Client: Which surface does this binder cover on the target, a DUF3081 domain-containing protein from Endozoicomonas?

Consultant: It covers a largely hydrophobic patch formed by a helix and neighbouring strands, with polar residues around the rim. Every structure and binding effect here is computed, not measured.

Client: The target sequence is: MDHHVDIQKCLVAFARILEKGERLEDSYLLDGITARSMDDGYTVTLSNRDCLLTIYFHNKFGLESTSQTTMDTFIKHLYQIAEQ

The starting binder is: DEEEEEDEERFKELAKELKETKDKKEARRLMREIRKIFGRMIERNSLDDDDLLLFVLLLAKYYRIISR

Modelled complex:
Amino acid sequence: MDHHVDIQKCLVAFARILEKGERLEDSYLLDGITARSMDDGYTVTLSNRDCLLTIYFHNKFGLESTSQTTMDTFIKHLYQIAEQ
Amino acid sequence: DEEEEEDEERFKELAKELKETKDKKEARRLMREIRKIFGRMIERNSLDDDDLLLFVLLLAKYYRIISR
């Protein structure tokens, strides 16, 4: 079906997590969502217990989830963070 | 237009400098300039997903420098 993800909102959420989140050793945590910038210098991830969103250059992304429901909840949560 | 092309070129130059520096004072100066350009790109509605990704990667680099 439709795998539309608003990557711009997800990246805004990433920026919010960096700004307001708790800094960990190699990541930032806000509201149960972990943001990481990968060592390759070209990739970022956003994740929780159930989902992993990986964002690449050239409008590419990967999204892994335990279910459609956990995926939908995760994406909605990212959008809510971006809107703060 | 010429202003949009200049901003894109300058953004990439500043990104390279920020990726290479470890100095907090220089990082603060670079991020200030990057934010100004990014703001103009937003106002012109000329920001694409790759620009935004580059920006958040630079932001992550910046916070690592500043927190050391």

The first round changes binder leucine 47 to tyrosine, aspartate 50 to valine and leucine 59 to isoleucine. Leu47's backbone hydrogen-bonds to target Gln8, Asp50 lies against target Phe57 and hydrogen-bonds to His58, and Leu59 touches target Ala15 and Leu18. What happens?

Consultant: The variant is a far poorer predicted binder, with no reliable pose. Valine cannot make Asp50's side-chain hydrogen bonds, which may matter, but any of the mutations could contribute.

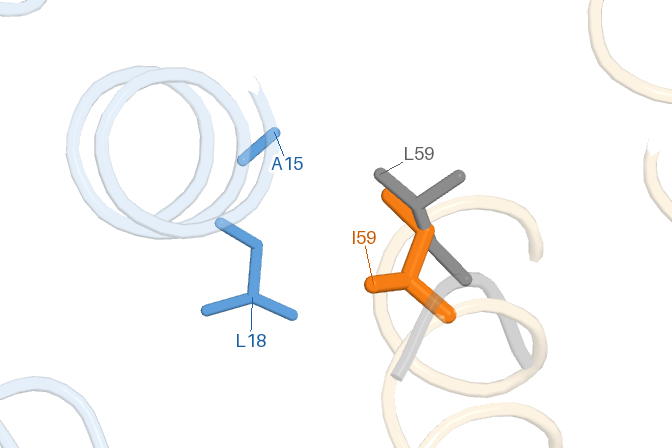
Leucine 59 to isoleucine beside target Ala15 and Leu18, with the old side chain gray, the new one orange and target residues blue. Only one of the repeated predictions is pictured each time, with dashes for its possible hydrogen bonds; the description keeps to bonds found in a majority of the models.

Client: What about aspartate 49 to asparagine with leucine 59 to methionine? Asp49 hydrogen-bonds to target Gln8, and Leu59 meets target Ala15 and Leu18.

Consultant: The modelled interaction gets stronger, making this the incumbent, the design that further mutations build on. Asn49 rests against target Ile7 and Gln8 and hydrogen-bonds to Asn59. Met59 keeps leucine's partners and reaches target Glu19. A neutral amide and a longer, flexible chain may both fit better, though their effects are inseparable.

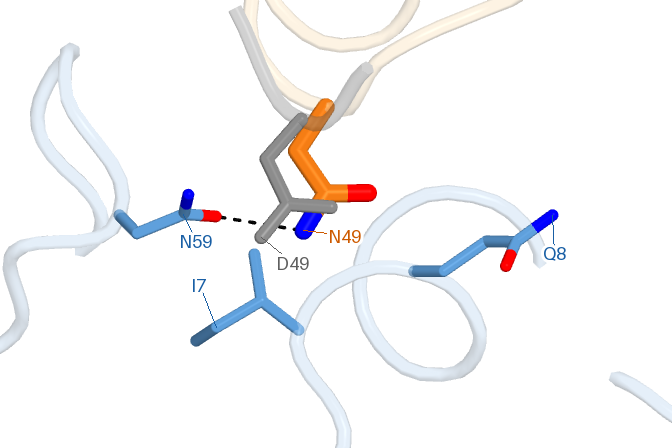
Aspartate 49 to asparagine, with target Ile7, Gln8 and Asn59.

Client: Next come leucine 57 to phenylalanine and tyrosine 63 to methionine. Leu57 nestles among target Gly41, Tyr42, Val44 and Phe57. Tyr63 touches target Leu18 and Tyr28 and hydrogen-bonds to Glu19 and, through backbone, Arg23.

Consultant: These are expected to hurt badly. The new ring touches only target Ser37 and Gly41, suggesting it is too bulky for leucine's niche. Met63 keeps the packing but loses the hydrogen bonds.

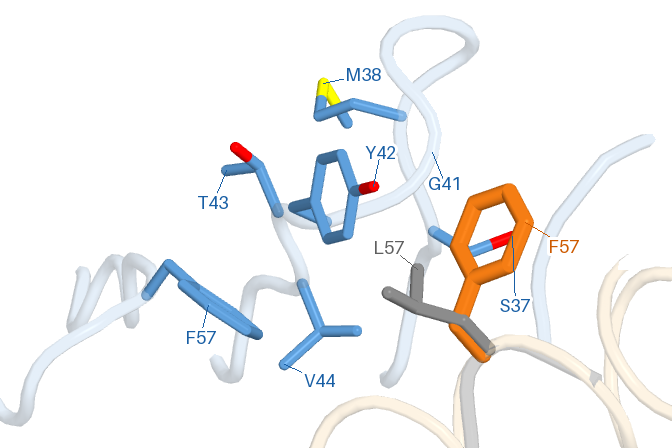
Leucine 57 to phenylalanine, with target Ser37, Gly41, Tyr42, Val44 and Phe57.

Client: And aspartate 50 to methionine with leucine 52 to lysine? Asp50 bonds to target His58, while Leu52 leans on target Gln8 and Leu11.

Consultant: Predicted binding is much poorer, and no convincing pose emerges. Losing hydrogen bonds and putting a charge beside a target leucine are both plausible causes.

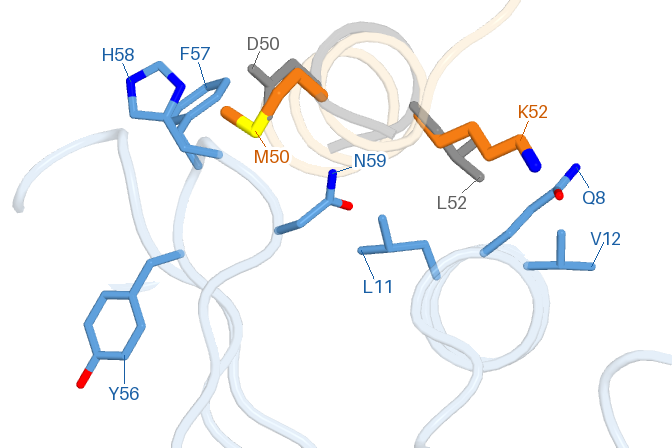
Leucine 52 to lysine and aspartate 50 to methionine, laid onto the earlier pose near target Gln8, Leu11, Phe57 and His58.

Client: How about leucine 57 to isoleucine and tyrosine 63 to lysine? Leu57 occupies the niche by target Val44, and Tyr63 lies against target Leu18 and Tyr28.

Consultant: This is a better predicted binder and becomes the incumbent. Ile57 retains all of leucine's partners, probably because it is similar in size. Lys63 lays its hydrocarbon stem against target Leu18 and Tyr28, so a ring seems unnecessary there. Binder Lys19 also gains a hydrogen bond to target Gly41's backbone. Neither mutation can take sole credit.

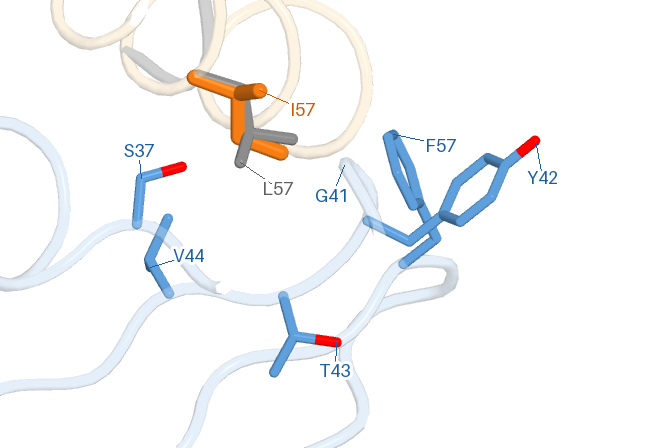
Leucine 57 to isoleucine, with target Gly41, Tyr42, Val44 and Phe57.

Client: Now alanine 60 to phenylalanine and arginine 64 to asparagine? Ala60 only grazes target Leu18 and Ser37, and Arg64 brushes target Arg23, Asp26 and Asp39.

Consultant: The modelled interaction gets much weaker. Phe60 spreads over target residues including Phe14, Leu18 and Tyr28, and Asn64 hydrogen-bonds to target Arg23. However, binder Met59 loses target Ala15 and Lys63 loses Leu18, so the new contacts may displace existing ones.

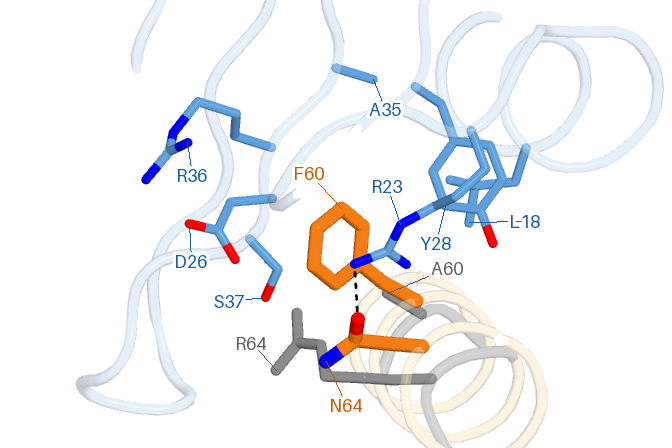
Alanine 60 to phenylalanine and arginine 64 to asparagine, with target Leu18, Arg23, Tyr28 and Ser37.

Client: What of lysine 16 to glutamate and arginine 64 to serine? Lys16 has no lasting target contact, and Arg64 only skims the rim.

Consultant: Predicted binding is about unchanged, so the incumbent stays. Glu16 remains out of contact and Ser64 just brushes target Arg23. Neither original side chain appears essential.

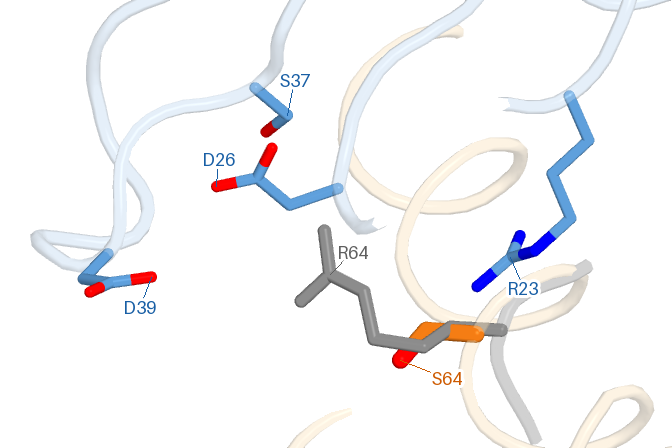
Arginine 64 to serine, with target Arg23, Asp26, Ser37 and Asp39.

Client: Take leucine 54 to aspartate and alanine 60 to leucine. Leu54 rests on target Phe57, and Ala60 hardly reaches target Leu18 and Ser37.

Consultant: That gives a far poorer predicted binder. Leu60 reaches target Phe14, Leu18, Tyr28 and Ser37. Asp54 still meets target Phe57, but binder Ile57 loses that ring. A carboxylate against an aromatic face is probably costly.

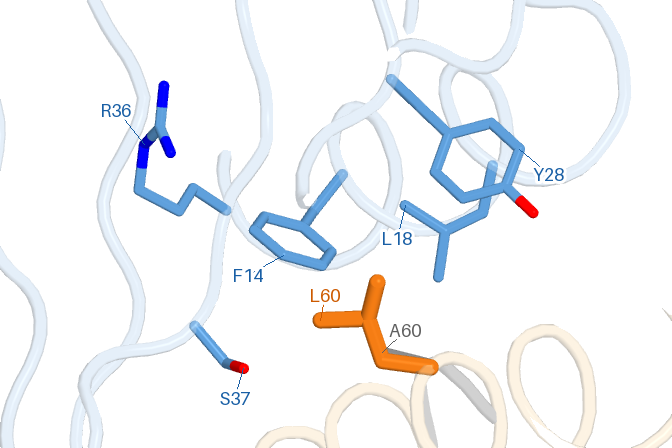
Alanine 60 to leucine, with target Phe14, Leu18, Tyr28 and Ser37.

Client: Consider leucine 53 to glutamate, methionine 59 to phenylalanine and serine 67 to aspartate. Leu53 sits among target Leu11, Val44, Ile55, Tyr56 and Phe57. Met59 covers target Ala15, Leu18 and Glu19, and Ser67 hydrogen-bonds to target Arg23.

Consultant: Together they are expected to hurt greatly. Glu53 abandons target Val44, Ile55 and Tyr56 and bonds to the backbone of His58 and Asn59, while binder Asp50 loses its bond to His58's backbone. Phe59 loses target Ala15, and Asp67 gains a bond to target Tyr28. Charging the hydrophobic centre is a likely cause.

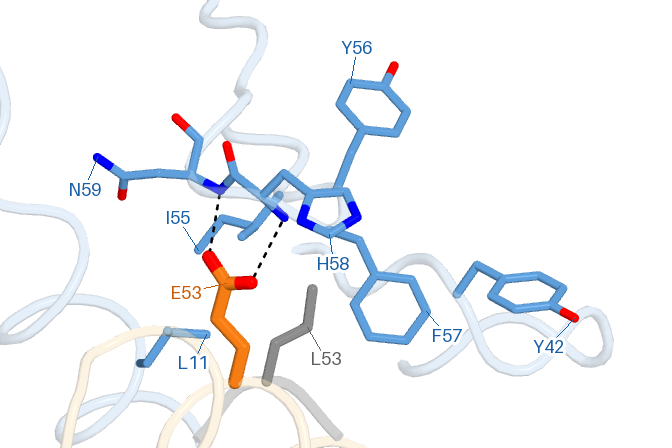
Leucine 53 to glutamate, with target Leu11, Ile55, Tyr56, Phe57, His58 and Asn59.

Client: And alanine 60 to leucine with arginine 64 to glutamine? Both originals touch the target lightly, near Leu18 and Arg23 respectively.

Consultant: The modelled interaction gets weaker. Leu60 contacts target Leu18, Tyr28 and Ser37, while Gln64 stays marginal. Binder Ile57 again loses target Phe57, hinting that leucine at 60 disturbs nearby packing.

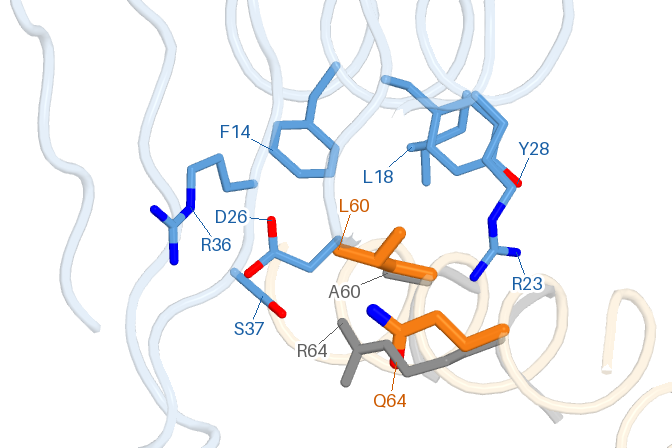
Alanine 60 to leucine and arginine 64 to glutamine, with target Leu18, Arg23, Asp26, Tyr28 and Ser37.

Client: What about aspartate 50 to threonine, leucine 53 to phenylalanine and isoleucine 57 to leucine? All three touch target Phe57, with Asp50 also bonding to His58, and Leu53 and Ile57 sharing Val44.

Consultant: The result is a much poorer predicted binder. Thr50 loses the hydrogen bonds. Phe53 adds target Tyr42, but Leu57 keeps only target Gly41. Since leucine fitted there earlier, the ring may be crowding it.

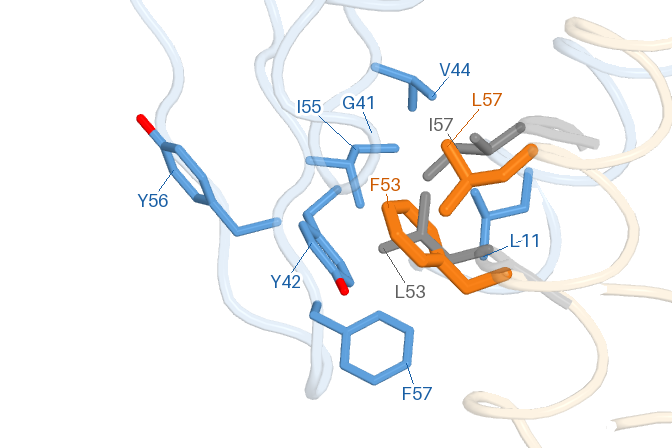
Leucine 53 to phenylalanine and isoleucine 57 to leucine, with target Leu11, Gly41, Tyr42, Val44 and Phe57.

Client: Suppose leucine 53 to phenylalanine comes with arginine 35 to tyrosine? Leu53 fills the hydrophobic centre, and Arg35 scarcely meets target Glu19.

Consultant: The modelled interaction weakens sharply. Tyr35 stays peripheral. Phe53 again adds target Tyr42, while binder Leu54 and Ile57 both lose target Phe57, which supports the crowding explanation.

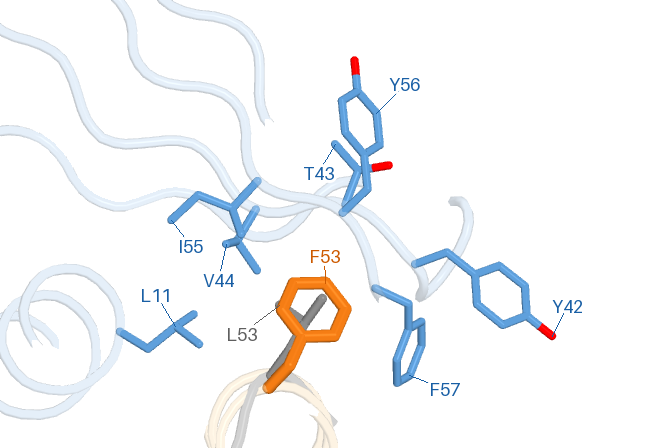
Leucine 53 to phenylalanine, with target Leu11, Tyr42, Val44, Ile55, Tyr56 and Phe57.

Client: Then aspartate 50 to asparagine and leucine 53 to lysine? Asp50 holds target His58, and Leu53 lies between target Leu11 and the strands.

Consultant: These are expected to hurt severely, and no dependable pose is found. Burying lysine's charge is probably unfavourable, so this says little about asparagine alone.

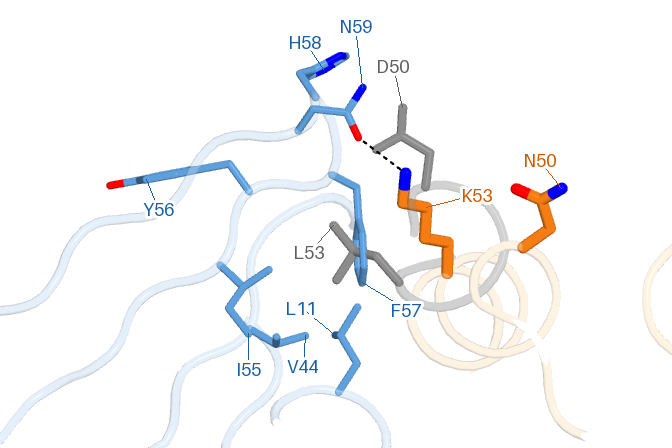
Leucine 53 to lysine and aspartate 50 to asparagine, with target Leu11, Val44, Phe57 and His58.

Client: How about aspartate 7 to asparagine, glutamate 8 to leucine and leucine 47 to valine? None of these binder residues keeps a steady target contact in the incumbent.

Consultant: They are expected to help, and this becomes the incumbent. The replacements make no steady contact either, so the contacts don't explain it. Reduced negative charge or an effect on the binder's fold is conceivable.

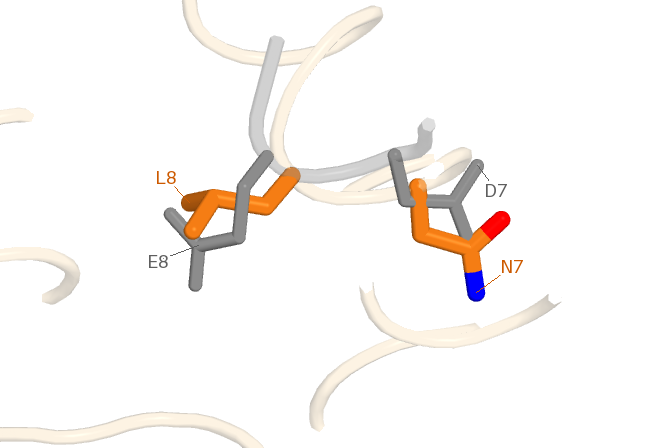
Aspartate 7 to asparagine and glutamate 8 to leucine, with no target residue near enough to draw.

Client: Next, aspartate 50 to leucine and arginine 64 to aspartate? Asp50 bonds to target His58, and Arg64 now forms a salt bridge with target Asp39.

Consultant: This is a far poorer predicted binder. Asp64 finds a different salt bridge, to target Arg23. Leu50 touches target Phe57 but drops the His58 bonds, suggesting that packing cannot replace them.

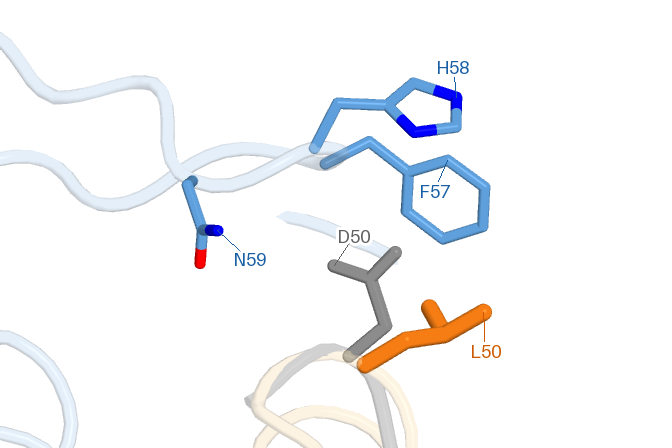
Aspartate 50 to leucine, with target Phe57, His58 and Asn59.

Client: And aspartate 50 to arginine with serine 67 to asparagine? The originals hydrogen-bond to target His58 and Arg23 respectively.

Consultant: The modelled interaction gets weaker. Asn67 rests on target Arg23 and bonds to Tyr28, but Arg50 has no stable contact, and binder Leu53 loses target Ile55 and Tyr56. Aspartate's short reach and negative charge probably suit this site.

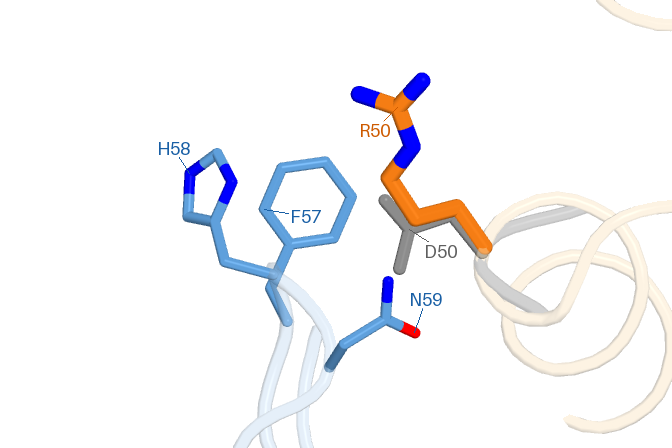
Aspartate 50 to arginine, with target Phe57, His58 and Asn59.

Client: What about valine 56 to leucine and alanine 60 to phenylalanine? Val56 touches target Phe14 and Ala15, while Ala60 grazes target Leu18 and Ser37.

Consultant: Predicted binding stays about level, and the incumbent remains. Leu56 adds target Leu11, and Phe60 covers target Phe14, Leu18, Tyr28, Arg36 and Ser37. Losses at target Ile7, Gln8 and Ile55 may offset this. A ring at 60 therefore seems tolerable in some settings.

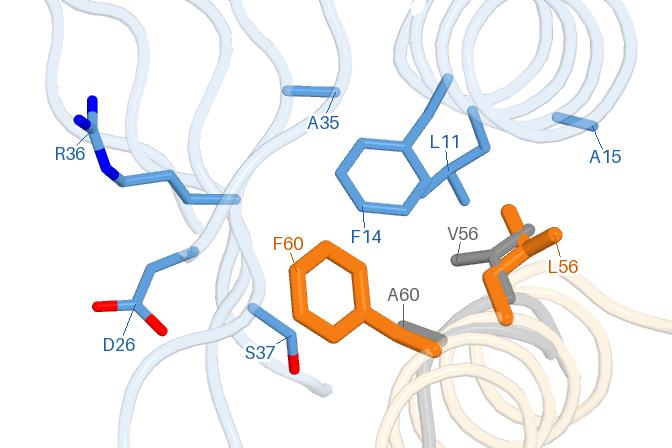
Alanine 60 to phenylalanine and valine 56 to leucine, with target Leu11, Phe14, Ala15, Arg36 and Ser37.

Client: And valine 56 to isoleucine, alanine 60 to glycine and lysine 63 to glutamate? Val56 meets target Phe14 and Ala15, Ala60 skims target Leu18 and Ser37, and Lys63 lies on target Leu18 and Tyr28.

Consultant: The modelled interaction gets far weaker. Ile56 trades target Ala15 for Leu11. Glu63 forms a salt bridge to target Arg23 and bonds to Tyr28, but both it and Gly60 leave Leu18. Uncovering that leucine may be costly, and glycine may loosen the helix.

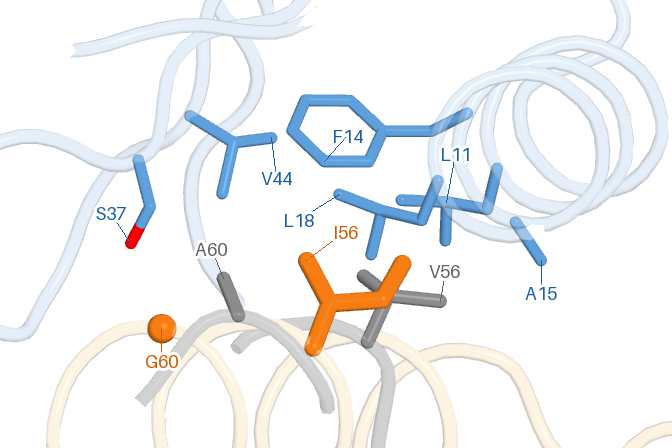
Valine 56 to isoleucine and alanine 60 to glycine, with target Leu11, Phe14, Ala15, Leu18 and Ser37.

Client: Which design comes out best overall?

Consultant: The incumbent, carrying Asn7, Leu8, Val47, Asn49, Ile57, Met59 and Lys63. It is a far better predicted binder than the start, with a confidently modelled interface.

Its sequence is: DEEEEENLERFKELAKELKETKDKKEARRLMREIRKIFGRMIERNSVDNDDLLLFVILMAKYKRIISR

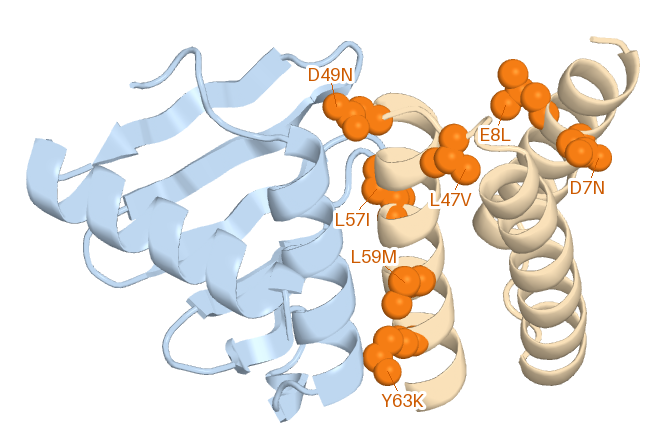
The whole final complex, with the target pale blue, the binder pale orange and side chains that differ from the start as orange spheres.

Client: So what does this target want from a binder?

Consultant: The predictions favor an aliphatic face on the binder's third helix. Leu53 sits centrally among target Leu11, Val44 and Phe57, flanked by binder Leu52, Leu54, Val56 and Ile57. Binder Met59 and Lys63 cover target Leu18 with long, flexible chains. At one end, binder Asn49 and Asp50 hydrogen-bond to target Asn59 and His58, and every variant replacing Asp50 is a poorer predicted binder. At the other, Ser67 bonds to target Arg23, while position 64 tolerates serine.

They argue against charges at binder positions 52 to 54, rings at 53 or 57, and glycine at 60, where extra bulk brings no predicted gain either. Because the mutations always come in groups, each of these preferences is an inference.